# Binder variants against Modifier of suppressor tRNAs

The target was Modifier of suppressor tRNAs, possibly a single domain of it.

Target sequence: MRIPKEFFLDVMFTDKLSVVEKSHEEHLCYTTSLYVFEGNTRIAILEREITDKGTNWFLKEGIYEQLKAML

Starting binder sequence: RRKKIIKTYYTKRDGKTYDLEADIVVDGTTVRVIITDHSKGDSITREVAEEFVANSVKDLFGDGNRVEVELTNSRGEVFEFIYEAVKHLQ

All structures and binding effects described here were predicted by computation, and none was measured.

## 1. N55R and F61D

Two edits were made in helix 1 of the starting binder, the first parent. N55 lay against target Y30 and hydrogen-bonded through its backbone to target R48, while F61 rested on target F13. The pair was predicted to be harmful and was dropped. The variant could not be placed reliably on the target. A charge beside target F13 may have been costly, although neither edit was tested alone.

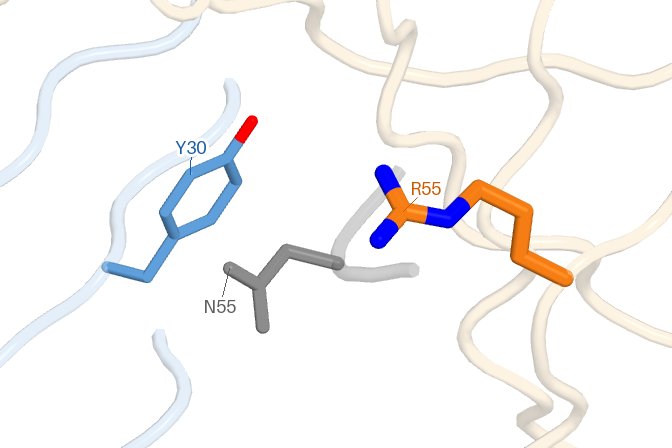
N55R laid onto the parent's pose near target Y30, with the old side chain gray, the new one orange and the target blue. Here and below, any dashes link polar atoms that lie close in one sampled model; the text goes by what most predictions agree on, which may be fewer bonds.

## 2. I6K and T11S

In binder strand 1, I6 touched target M12 and E21, and T11 touched target H24 while pairing its backbone with target S23 and E25. Together, I6K and T11S were predicted to be harmful, so the parent stayed. No dependable binding mode emerged. Both edits removed β-branched residues, which may have supported the strand and its packing.

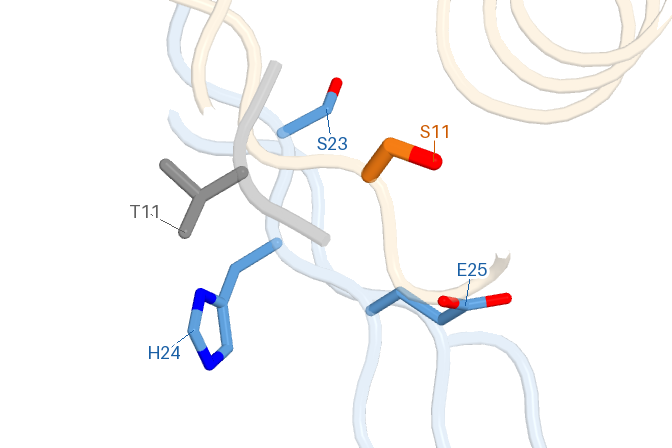
T11S laid onto the parent's pose, with target S23, H24 and E25.

## 3. Y10W

Y10W enlarged a strand 1 ring that sat against target S23 and Y30. Predicted to be harmful, it was set aside. The variant's position was uncertain, perhaps because the indole could not reproduce the fit of tyrosine.

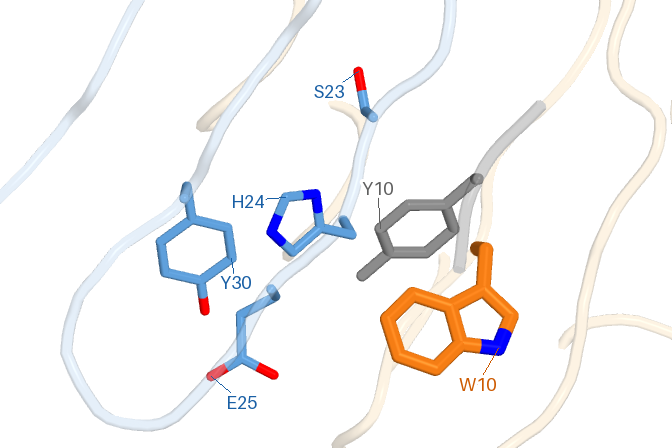
Y10W beside target S23, H24, E25 and Y30.

## 4. D59G

D59G removed a helix 1 side chain that formed a salt bridge with target R48 and touched target I50. The edit was predicted to be helpful, and this variant became the parent. G59 only grazed target K5 and R48, while binder I6 gained contact with target V19. The salt bridge may not have repaid the cost of partly burying a carboxylate, or glycine may have let the helix settle better.

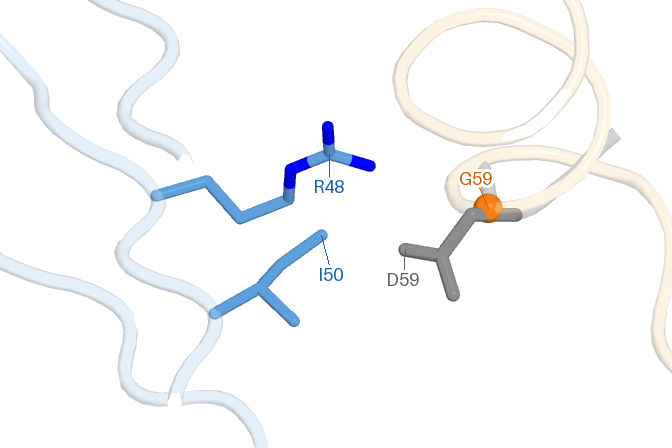
D59G with target R48 and I50.

## 5. R2W and V26A

R2, in binder strand 1, formed a salt bridge with target D10, and both it and V26, in strand 2, leaned on target F13. Combining R2W with V26A was predicted to be very harmful, and neither was kept. The complex could not be modelled with confidence. Losing the charge pair, disturbing the packing around target F13, or both could have been responsible.

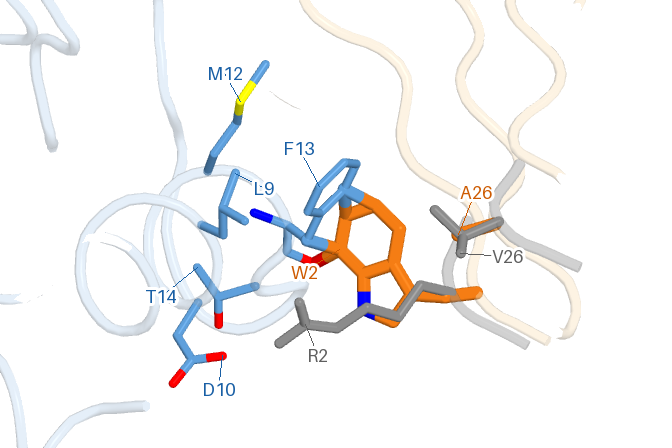
R2W and V26A near target L9, D10, M12, F13 and T14.

## 6. E51R

E51R reversed a negative charge in helix 1 that lay close to the similarly charged target E25. The reversal was predicted to be harmful, leaving the parent in place. R51 packed against target E25 and formed a salt bridge with it, but the binder shifted. Binder R2 lost target D10 and F13, and binder K4 lost F13, while binder K3 reached target F13 and T14. The local gain was probably outweighed by this rearrangement at the start of strand 1.

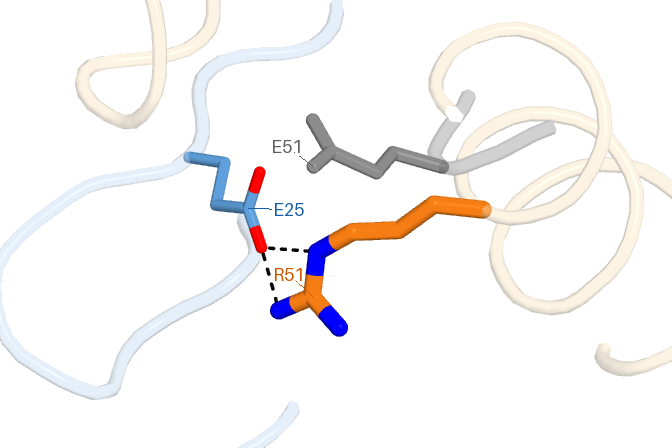
E51R and target E25.

## 7. K7A and E51D

K7A trimmed a strand 1 residue whose backbone paired with target E21, and E51D shortened the helix 1 acid near target E25. These edits were predicted to be harmful and went no further. A7 touched target E21 without the backbone bond, and D51 just brushed target Y30. Binder R2 lost target D10 and F13, and binder K3 replaced K4 against F13. Altered strand pairing was a plausible cause, though it could not be assigned to either edit.

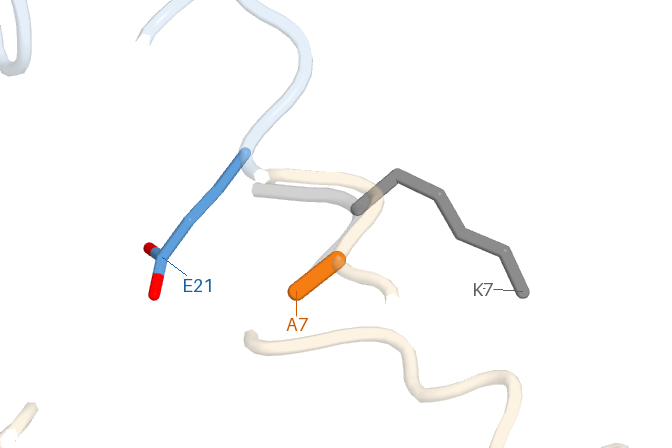
K7A next to target E21.

## 8. Y9L and T30I

Binder Y9, in strand 1, lay across target V20 and K22 and made backbone bonds to target E21 and S23. Binder T30, in strand 3, had no lasting target contact. Y9L with T30I was predicted to be strongly harmful and was discarded. L9 kept the backbone bonds but lost the packing, and I30 stayed out of the interface. Binder I6 also lost target V19, and binder K7 its bond to target E21. The broad ring may have steadied the paired strands, although an effect of T30I on the fold could not be excluded.

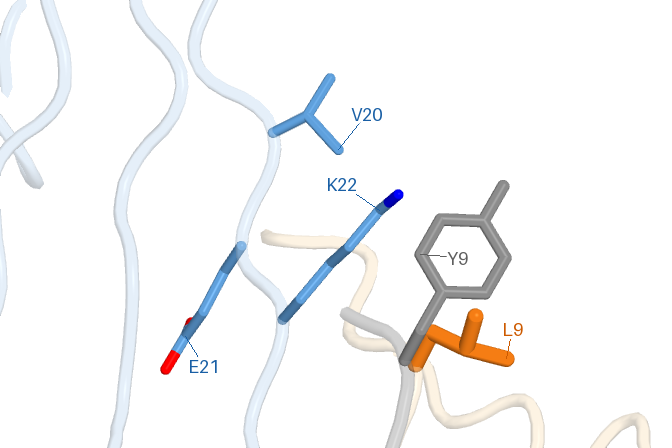
Y9L with target V20, E21 and K22.

## 9. Y10K

Y10K put a flexible, charged side chain in place of the strand 1 ring that contacted target S23 and Y30. The prediction was that this would be very harmful, and tyrosine was retained. No reliable pose was found. Lysine presumably could not supply the flat, polar-tipped surface of tyrosine.

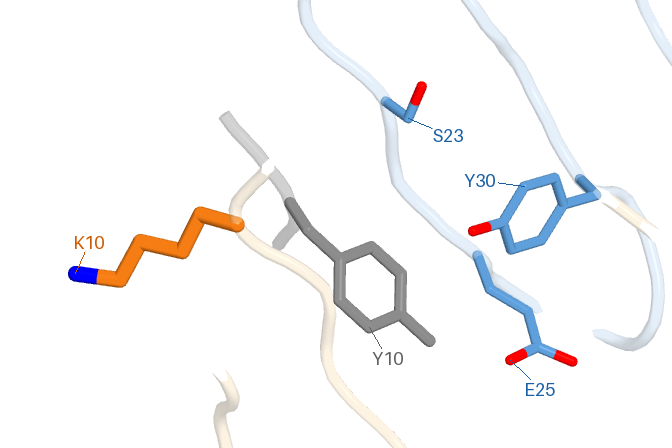
Y10K near target S23, E25 and Y30.

## 10. Y10F

Y10F removed only the hydroxyl from the same ring beside target S23 and Y30. This edit was also predicted to be very harmful and was rejected. The binder's placement was again unresolved. Since tryptophan, lysine and phenylalanine all fell short, the site seemed to need both the ring and its hydroxyl, perhaps for a polar contact that the parent's model did not show.

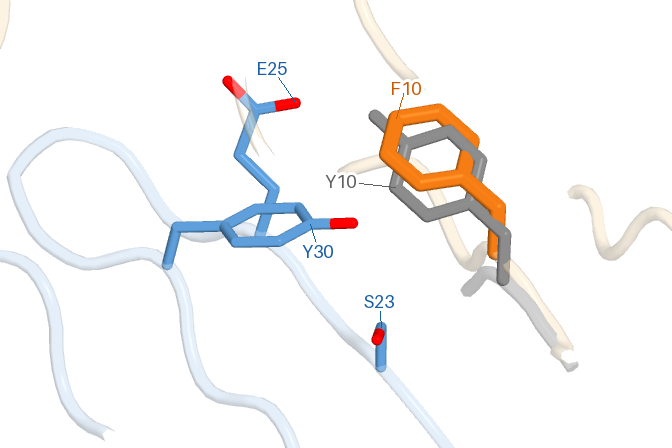
Y10F near target S23, E25 and Y30.

## 11. S39T

S39T added a methyl group to a binder loop residue with no persistent target contact. It was predicted to be very helpful and joined D59G in the parent. T39 also stayed clear of the target. Elsewhere, binder K4 gained a hydrogen bond to the backbone of target M12, binder F61 gained packing on that methionine, and binder R13 lost packing on target E25. An indirect effect on the fold was possible, but the contacts did not explain so large a gain.

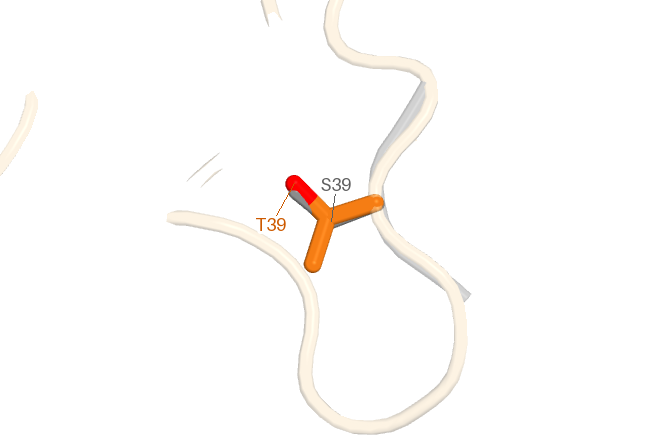
S39T, with no target residue near enough to be drawn.

## 12. R2N and F61N

R2N and F61N placed asparagines in strand 1 and helix 1. R2 had engaged target D10 and F13, and F61 had covered target M12 and F13. The combination, predicted to be severely harmful, was not carried forward. It yielded no trustworthy pose. As in variants 1 and 5, disturbing the residues around target F13 was a likely cause, but the individual edits were not separated.

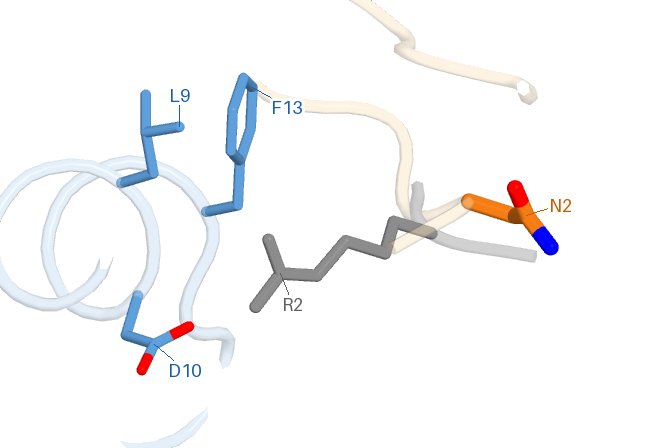
R2N with target L9, D10 and F13.

## 13. E51R

The helix 1 glutamate near target E25 was again changed to arginine, now in the parent carrying T39. Here E51R was predicted to be very harmful, and the parent stood. The salt bridge to target E25 formed, but the binder moved once more. Binder R2 lost target D10 and F13, and binder K4 lost its bond to target M12. New contacts, including a salt bridge from binder K7 to target E21, apparently did not compensate.

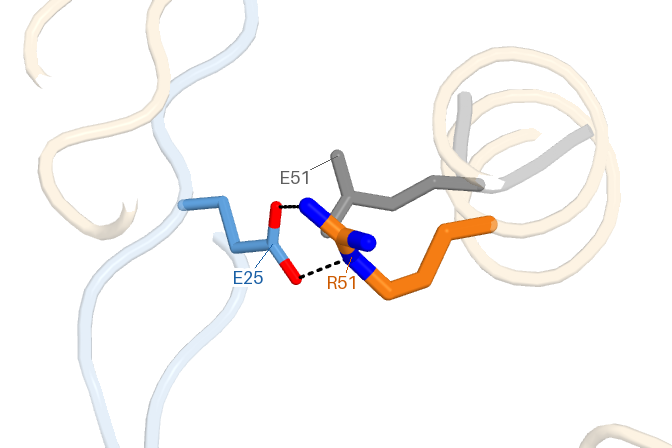
E51R beside target E25.

## 14. F52Y and L60Q

In helix 1, F52 lightly touched target S23 and Y30. L60 nestled among target F8, M12, R48 and W57, with its backbone bonded to target K5. F52Y and L60Q were jointly predicted to be harmful and were left out. Y52 remained peripheral. Q60 kept most of leucine's contacts, reached target L9 and hydrogen-bonded to target R48, but lost target W57. Binder F61 exchanged target M12 for L9. A polar amide probably suited this largely hydrophobic pocket poorly, though F52Y may have contributed.

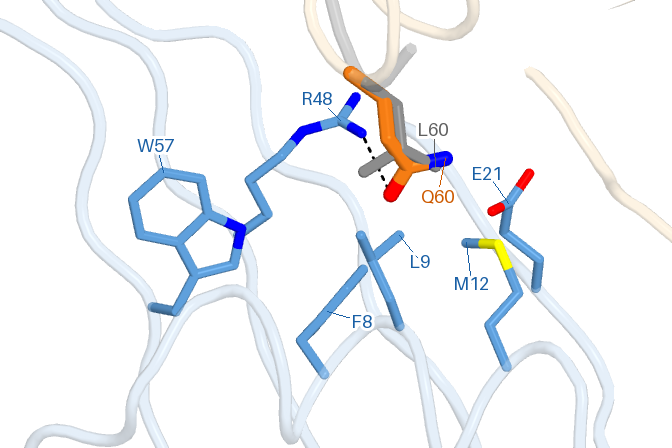
L60Q among target F8, L9, M12, E21, R48 and W57.

## 15. K12A

K12A removed the strand 1 lysine that formed a salt bridge with target E25. The edit was predicted to be harmless but no improvement, so the parent was unchanged. A12 made no stable contact, and binder T11 lost its packing on target H24 and its backbone bond to target E25. However, binder R13 took over the salt bridge and binder K4 gained a bond to target L17, which may have balanced the losses.

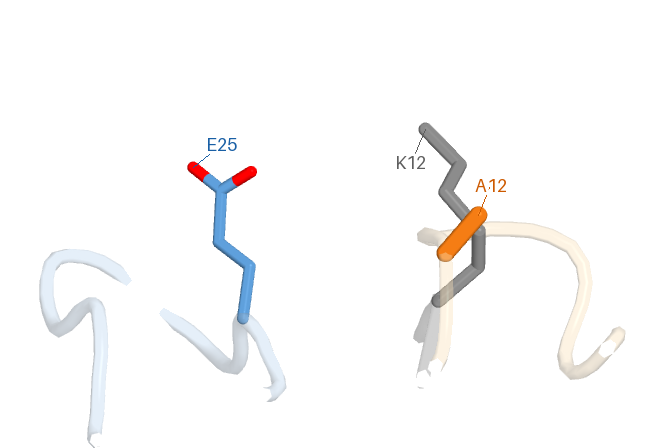
K12A and target E25.

## 16. R1M and E51R

R1M changed the binder's first residue, which had no steady partner on the target, and E51R reversed the helix 1 charge near target E25. The pair was predicted to be helpful, and both edits entered the parent. R51 formed its salt bridge with target E25, this time with binder R2 still on target D10 and F13. Binder Y10 gained a hydrogen bond to target E25, while binder K12 lost its salt bridge and R13 its backbone bond to that residue. Binder K4 also gained a bond to target L17.

Only R1M distinguished this variant from variant 13, so it made the difference when R51 was present, although it was never tried alone. Removing a charge from the very basic N-terminus may have helped strand 1 stay in place. M1 itself made no steady target contact that could explain the result.

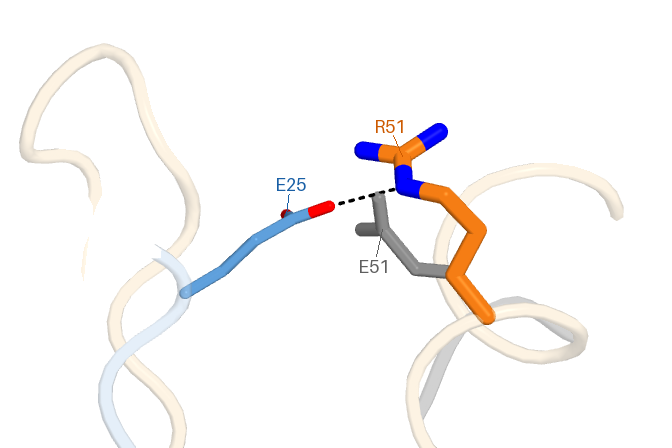
E51R with target E25.

## 17. K12A

K12A was repeated in the new parent, where this strand 1 lysine only skimmed target E25. Again it was predicted to be harmless, with no clear benefit, and it was not adopted. A12 made the same marginal contact. With binder R51 and Y10 engaging target E25, the lysine was probably dispensable.

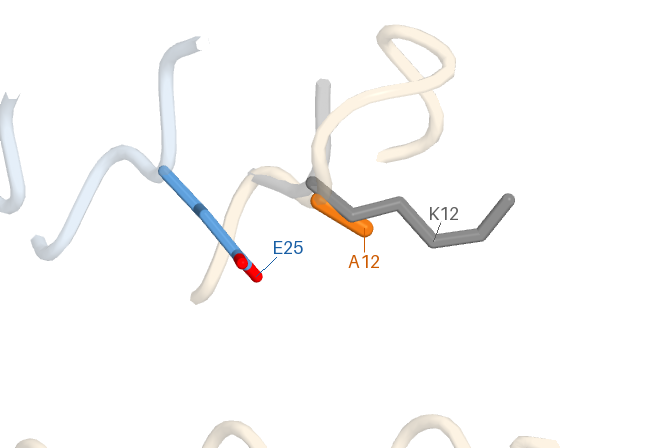
K12A near target E25.

## 18. Y9P

Y9P replaced the strand 1 tyrosine that covered target V20 and K22 and paired its backbone with target E21 and S23. Proline was predicted to be highly harmful and was not kept. The variant had no well-defined position on the target. Proline lacks an amide hydrogen and distorts β-strands, so it probably broke the pairing as well as removing the ring's packing.

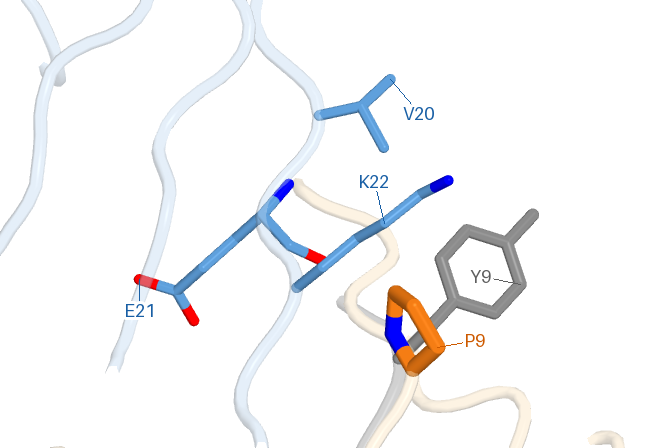
Y9P laid onto the parent's pose, with target V20, E21 and K22.

## The resulting design

Variant 16 was the best overall. It carried R1M, S39T, E51R and D59G, and was predicted to be far better than the starting binder.

Final sequence: MRKKIIKTYYTKRDGKTYDLEADIVVDGTTVRVIITDHTKGDSITREVAERFVANSVKGLFGDGNRVEVELTNSRGEVFEFIYEAVKHLQ

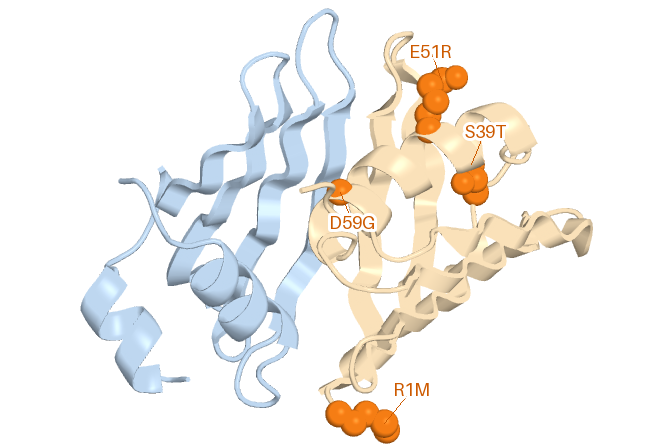
The whole final complex, with the target pale blue, the binder pale orange and the side chains that differ from the start as orange spheres.

## What the target wanted from a binder

The predictions favored a binder strand that paired with target E21, S23 and E25 through the backbone at positions 7, 9 and 11. Tyrosine was preferred at binder position 9, over target V20 and K22, and at position 10, where the ring met target Y30 and the hydroxyl could reach target E25. Proline at 9 and every replacement tried at 10 were disfavored. Binder I6 and T11 also appeared worth keeping, though they were only edited together.

The models also favored nonpolar cover for the target's helix, with binder I24, V26 and F61 around target F13, and binder L60 against target F8, L9, M12 and W57. Binder R2 and K4 bordered this patch, the first pairing with target D10 and the second bonding to the target's backbone. Variants with smaller or polar residues at 26, 60 or 61, or without arginine at 2, fared worse, although each carried two edits.

Salt bridges alone were a poor guide. Glycine was preferred to aspartate at binder position 59, lysine at 12 was optional, and arginine at 51 was favored only alongside methionine at 1. Threonine at 39 was strongly favored without touching the target. Overall, the predictions favored preserving the strand pairing and hydrophobic packing, and avoiding new charge pairs that displaced the start of strand 1.